# A helical minibinder against a *Rhynchospora pubera* protein kinase family protein

The binder covers a mostly helical surface of its target, a protein kinase family protein from *Rhynchospora pubera*, of which the sequence here may be a single domain. Nonpolar side chains fill much of this surface, with charged groups along its edges. All structures and binding outcomes below are predicted by computation rather than measured.

Target sequence: MIEPGINVLVCSRGGGGLLEARMEFVAELWQANIRAQFVPHPDPSLKEQYEYASEHDIKCLLIITEAGLSQTDLVKVRHFELKKDKEVPREEIVKFLTDAISTQFRDHTIWKTMYITSFFFSLLLVEV

Starting binder sequence: MSEEKRELIRLAYRNMVKAMGKDESREILKVILKELEALGEERDDEYWRQAVALFKSFYEEVSQ

Folding the sequences together gives this model.
């Protein structure tokens, strides 16, 4: 398995799971050639999302809250191994992640097809 | 296939189309269908036949 970049898990804290917001964020990251997922559950706890990240070897988390989306426009970026937390404006998150996630092999047409195909297959295989 | 899983997959599909547009989504759906149809023929399993039907409906929708 070739892994040309860092995967991101878009997580929620509160707000009833923020499912649509998580999905919209993931799709935006895909458009920007960033590998991203969300936990396929309407209202996962933060613990469940951390466990998902561990199981899928995902080390970069984007944590959204209702207040961050509606009032401050800030999103928390947490990197598990670097133990870094940073709040980044929503509109700057793609640039921030692109700068922080170094990738030398980016054929965005090929990896998008392979990665997104694999993501849909993982949805088919995951017990809900 | 449970209805909850269908709705989750459908929501993910709709967000893909919204973010990337119909043309790019159509190409990705072609690849998914090619692999699903091969798997469905090999497995001869109702679950995978339902998956093929679901993604065919997505492909038809995005191709309109």
């Amino acid at each position: 398995m070739i892994e040309p970049g860092i995967n991101v898990l878009v997580c929620s804290r509160g707000g009833g799971g923020l499912l649509e917001a998580r999905m919209e964020f993931v799709a935006e990251l895909w458009q920007a050639n960033i590998r991203a997922q969300f936990v396929p559950h309407p209202d996962p706890s933060l613990k469940e999302q951390y466990e998902y990240a561990s199981e899928h070897d995902i080390k970069c988390l984007l944590i959204i809250t209702e207040a961050g989306l509606s009032q401050t426009d800030l999103v928390k970026v947490r990197h598990f191994e670097l133990k870094k937390d940073k709040e980044v404006p929503r509109e700057e998150i793609v640039k921030f992640l692109t700068d922080a996630i170094s990738t030398q092999f980016r054929d965005h047409t090929i990896w998008k097809t392979m990665y997104i195909t694999s993501f849909f297959f993982s949805l088919l295989l995951v017990e809900v | 296939m449970s209805e909850e899983k269908r709705e989750l997959i459908r929501l993910a599909y709709r967000n893909m189309v919204k973010a990337m547009g119909k043309d790019e989504s159509r190409e990705i759906l072609k690849v998914i269908l090619k692999e699903l149809e091969a798997l469905g023929e090999e497995r001869d399993d109702e679950y995978w036949r339902q998956a093929v039907a679901l993604f065919k409906s997505f492909y038809e929708e995005v191709s309109q």

The binder has 64 residues and three helices. The first lies across target M23, E24, A27 and F120, the second follows the target helix from K112 to F121, and the third meets target F120, L124 and L125. Each variant is compared with the parent sequence, the best design up to that point.

## 1. A12→W

A12→W is flagged for a possible loss of predicted affinity. The alanine, in the first helix, rests against target F120, whereas the tryptophan variant cannot be placed reliably on the target. The indole may be too bulky for this site.

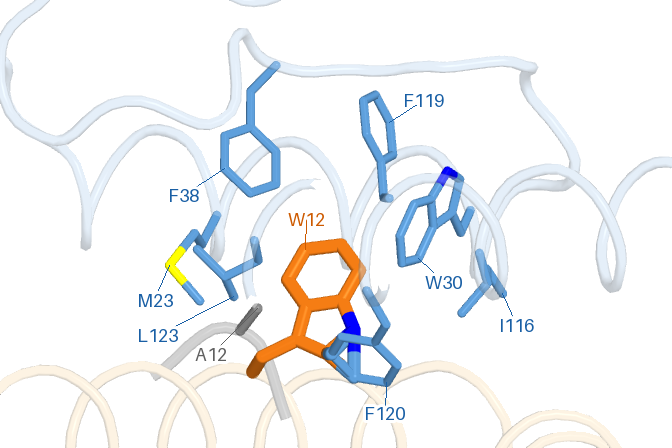
A12→W near target M23, W30, F38 and F120, with the old side chain gray, the new one orange and target residues blue. Here and below, any dashes link polar atoms that lie close in one sampled model; the discussion ignores those that don't recur across predictions.

## 2. N15→K

Where N15→K is made, predicted affinity is roughly preserved. The asparagine lies against target M23 and E24. Lysine could in principle pair with that glutamate, but the variant's pose is too uncertain to tell.

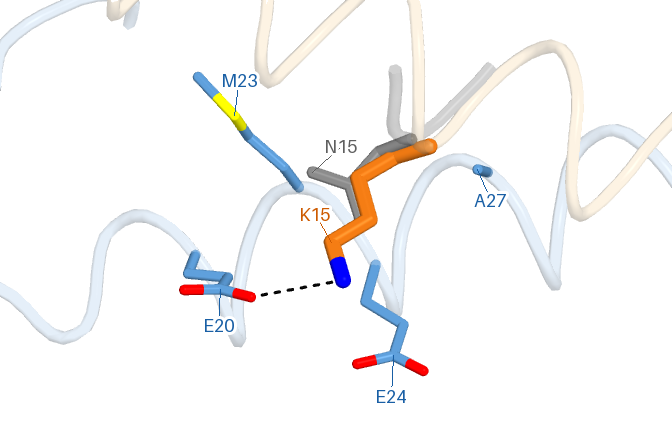
N15→K beside target E20, M23, E24 and A27.

## 3. E4→T

Consider E4→T: computed affinity is neither clearly raised nor lowered. Near the start of the first helix, the glutamate touches target V128. The threonine's contacts are uncertain, but the outcome suggests that the acidic group contributes little.

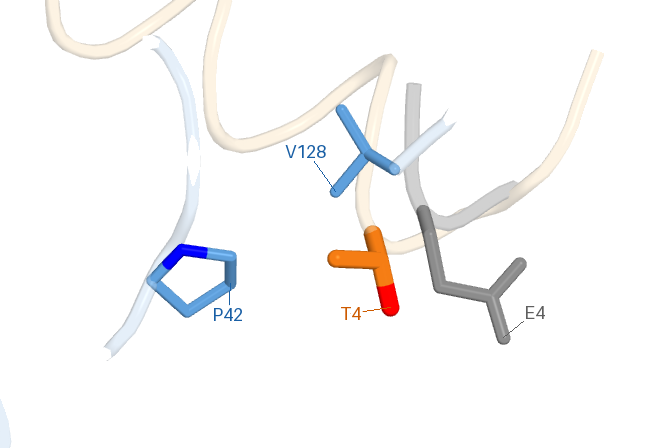
E4→T with target P42 and V128.

## 4. K18→H

K18→H registers as probably neutral for predicted affinity. The lysine forms a salt bridge with target E24, which a shorter, mostly uncharged histidine would struggle to reproduce. No dependable pose emerges to explain why the change is tolerated.

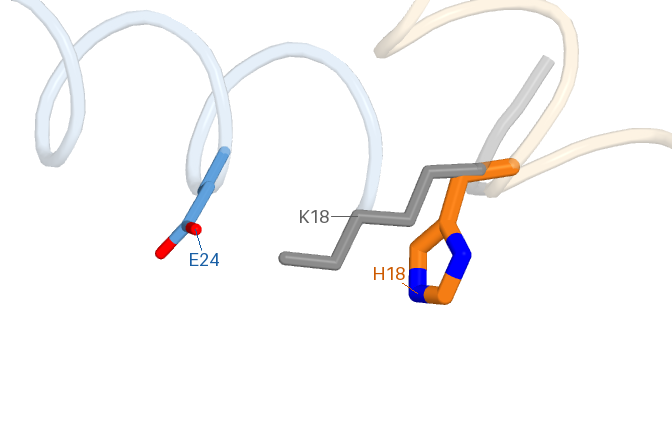
K18→H opposite target E24.

## 5. A19→G

With A19→G, modelled affinity holds about steady. The alanine touches target A27 late in the first helix; glycine gives up that contact and makes a backbone hydrogen bond to target Q31. Binder M20 gains target W30 and Q31, while binder Y13 loses target F120 and binder L36 loses target L124. These shifts may cancel.

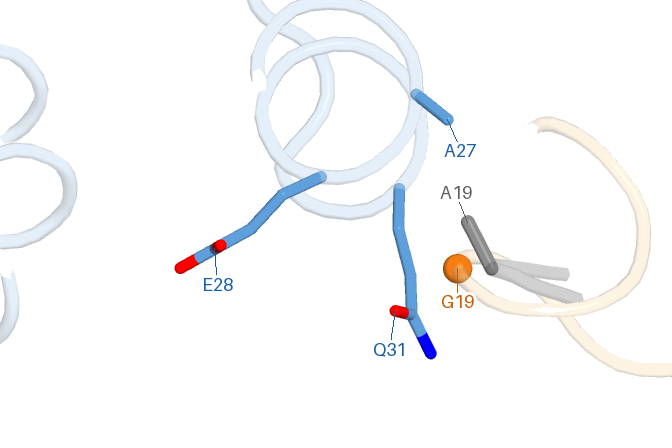
A19→G near target A27, E28 and Q31.

## 6. M1→L

Take M1→L, which leaves expected affinity about the same. The terminal methionine only grazes target L124, so there is probably little to lose, although the leucine variant's placement is uncertain.

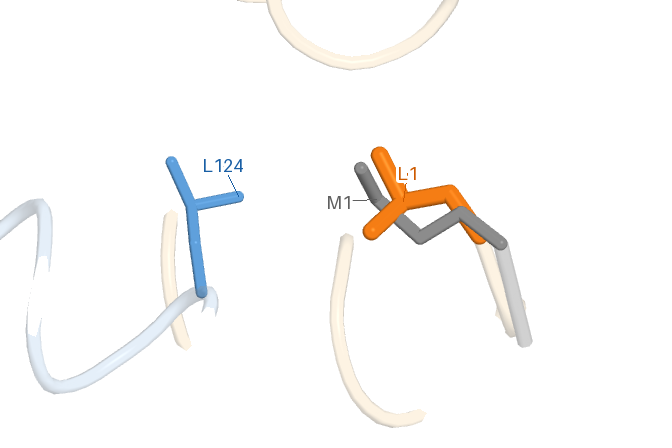
M1→L with target L124.

## 7. I28→Y

The call on I28→Y is little or no change in predicted affinity. In the second helix, isoleucine contacts target I116, and the larger tyrosine also reaches target K112 and T113. However, binder L8, I9 and N15 lose target P40, L123 and M23, respectively. The gain along one helix may be offset along the other.

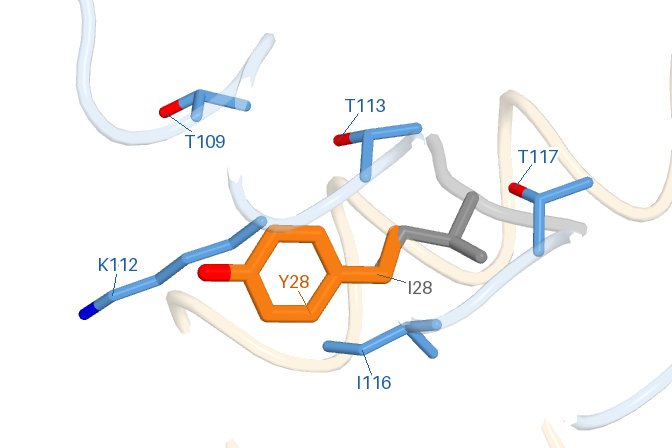
I28→Y beside target K112, T113 and I116.

## 8. L11→R

Where L11→R is made, predicted affinity climbs sharply, and this variant becomes the parent sequence. The leucine, in the first helix, contacts target L19 and M23. Arginine gives up L19, keeps M23 and adds a salt bridge to target E20. It plausibly suits this boundary because its aliphatic stem covers the methionine while its charged tip reaches the acid.

Binder N15 also gains a hydrogen bond to target E20, and binder M20 picks up target W30 and Q31. The improvement comes despite binder K5 losing its hydrogen bond to target L123 and binder Y13 leaving target F120.

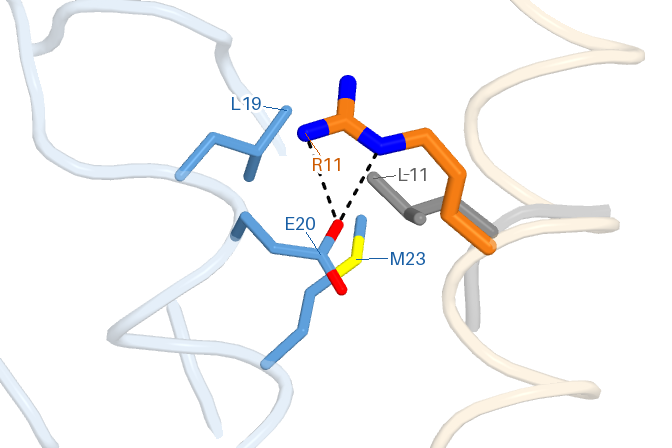
L11→R with target L19, E20 and M23.

## 9. E24→V

Consider E24→V in the binder's second helix: relative to the new parent sequence, computed affinity is greatly lowered. The glutamate lies against target K112 and forms a salt bridge with it. Valine cannot supply that charge, which may be why the variant finds no reliable pose.

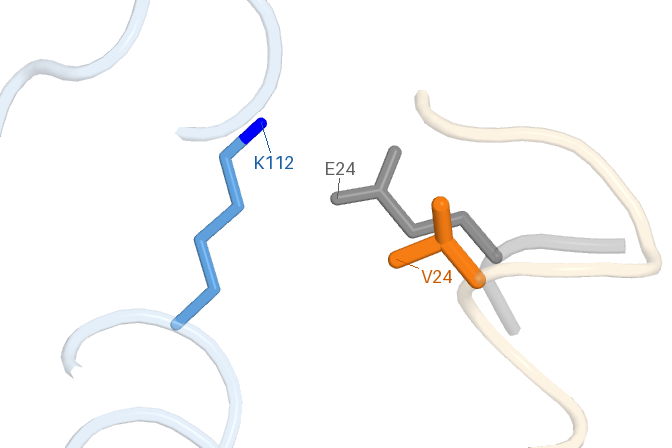
Binder E24→V opposite target K112.

## 10. E24→K

Binder E24→K is flagged for a large loss of predicted affinity. A positive charge replaces the partner of target K112, and the pose is again uncertain. Repulsion may contribute, but since neutral valine also fares badly, the missing salt bridge is the simpler explanation.

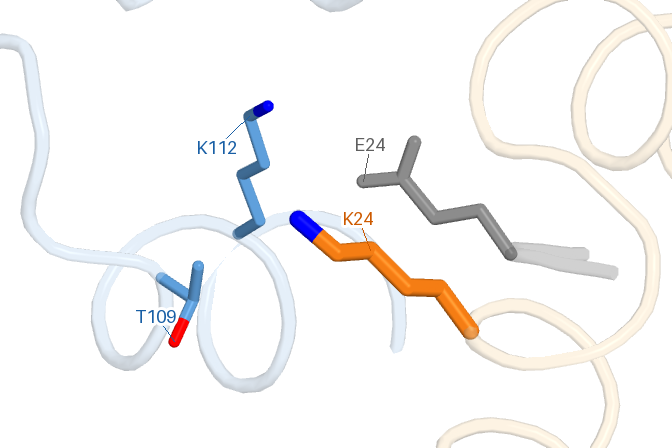
Binder E24→K near target T109 and K112.

## 11. A12→L

With A12→L, modelled affinity rises, and the change joins R11 in the parent sequence. Alanine reaches only target F120, whereas leucine contacts target M23, W30, F38, F119 and F120. Binder K5 regains its hydrogen bond to target L123, though it packs less against L124. Leucine appears to fill a largely aromatic pocket that alanine leaves partly empty and that the rigid tryptophan, tried on an earlier parent sequence, may overfill.

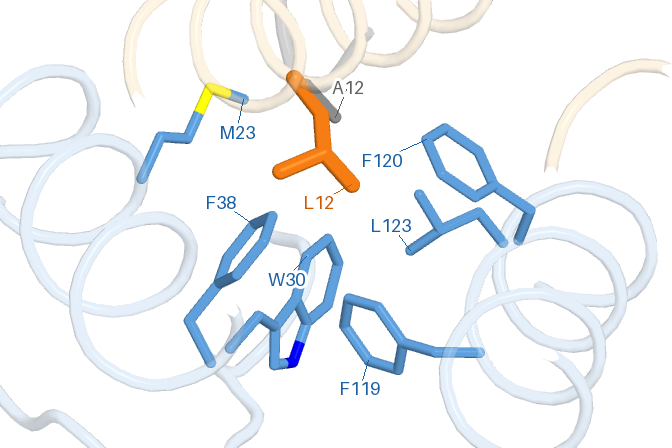
A12→L among target M23, W30, F38, F119 and F120.

## 12. M1→L

Take M1→L again, now alongside R11 and L12: expected affinity is essentially unmoved. Both side chains merely brush target L124, consistent with a peripheral role for the terminus.

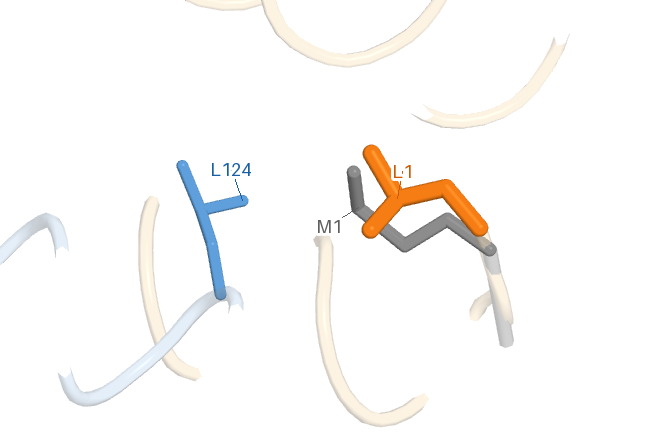
M1→L near target L124.

## 13. A19→V

A19→V registers as a gain in predicted affinity and is carried forward. Valine keeps alanine's contact with target A27, extends to target E28 and Q31, and makes a backbone hydrogen bond to Q31, while binder M16 loses contact with target W30. Glycine also hydrogen-bonds to Q31 without benefit, albeit in an earlier parent sequence, so the branched side chain's extra packing is the likelier cause.

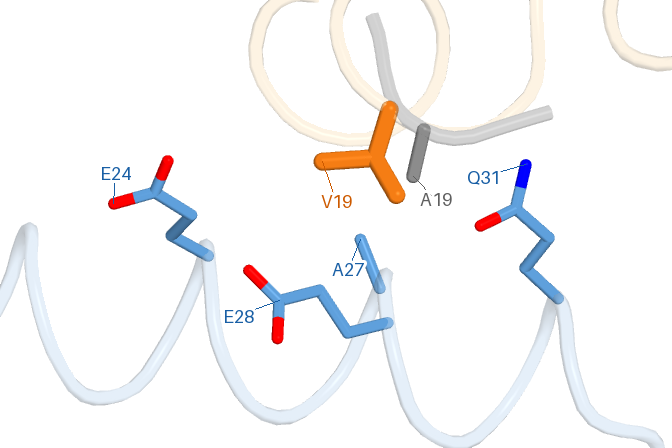
A19→V against target A27, E28 and Q31.

## 14. N15→V

Where N15→V is made, computed affinity stays about level. Valine keeps the contacts with target M23 and E24 but cannot hydrogen-bond to target E20. Binder R11, K18 and V19 lose some packing on target E20, E24 and Q31, respectively, while binder V31 gains target T117. The asparagine's hydrogen bond seems dispensable.

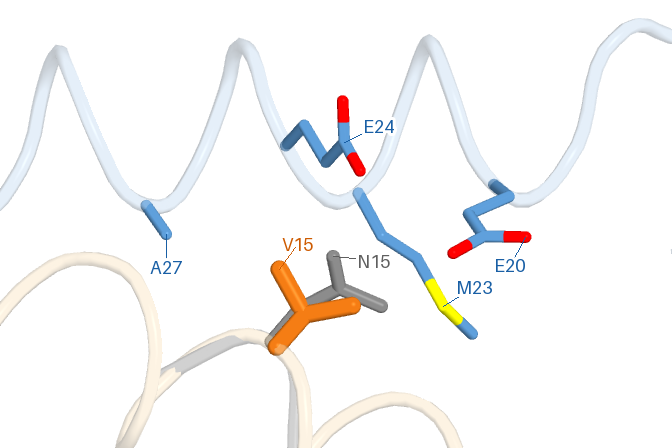
N15→V beside target E20, M23 and E24.

## 15. K5→L

Consider K5→L, which lowers predicted affinity steeply. Early in the first helix, lysine hydrogen-bonds to the backbone of target L123, L124 and V126 and lies against V128. Its ammonium group probably caps the exposed carbonyls where the target helix ends. Leucine has no side-chain donor and only skims L124. Binder I9 also loses target L123 and L124, and binder R11 packs less on target E20, suggesting that the lysine helps seat the first helix.

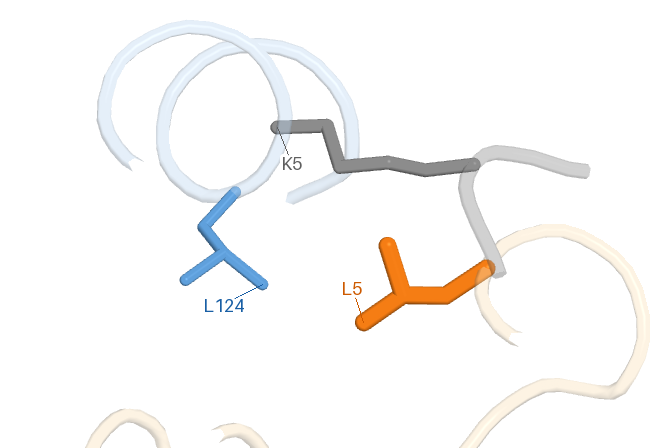
K5→L near target L124, with the old binder laid onto the new pose.

## 16. K22→R

The call on K22→R is no appreciable change in predicted affinity. Neither side chain, in the second helix, keeps steady contact with the target. Binder V31 gains target T117 and binder R11 loses packing on target E20, with no evident net effect.

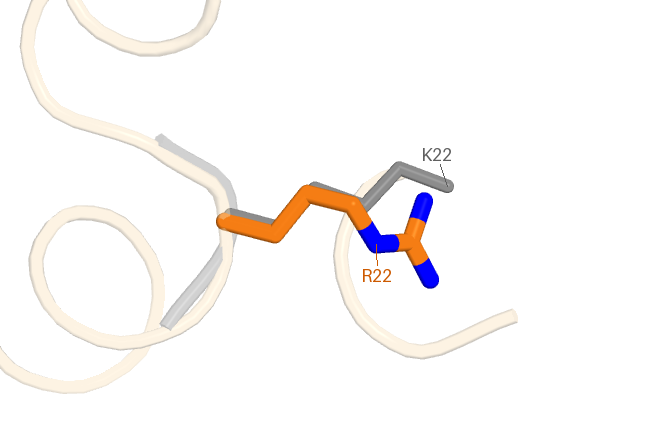
K22→R, with no target residue close enough to be drawn.

## What the target asks of a binder

The best design combines L11→R, A12→L and A19→V. Its interface is confidently modelled, and its predicted affinity is far above that of the starting binder.

Final binder sequence: MSEEKRELIRRLYRNMVKVMGKDESREILKVILKELEALGEERDDEYWRQAVALFKSFYEEVSQ

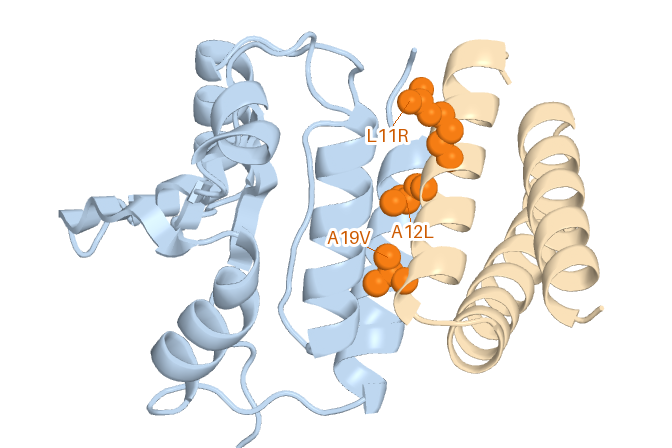
The final complex, with the target pale blue, the binder pale orange and the side chains that differ from the start as orange spheres.

The predictions favor a nonpolar center held by charged groups at its edges. At the center, binder position 12 suits a medium-sized aliphatic residue such as leucine in the pocket formed by target M23, W30, F38, F119 and F120. Position 19 suits a small branched residue such as valine against target A27, E28 and Q31. Binder I9, M16, I32, L36, W48 and F55 cover the surface from target F120 to L125, though none is varied here.

At the edges, the predictions favor binder lysine 5 for the backbone at the target helix's end, arginine 11 for target E20, and glutamate 24 for target K112. They disfavor removing the donor at position 5, neutralizing or reversing the charge at 24, and placing a ring as large as tryptophan's at 12. Binder positions 1, 4, 15, 18, 22 and 28 tolerate the changes tried, with no clear predicted gain.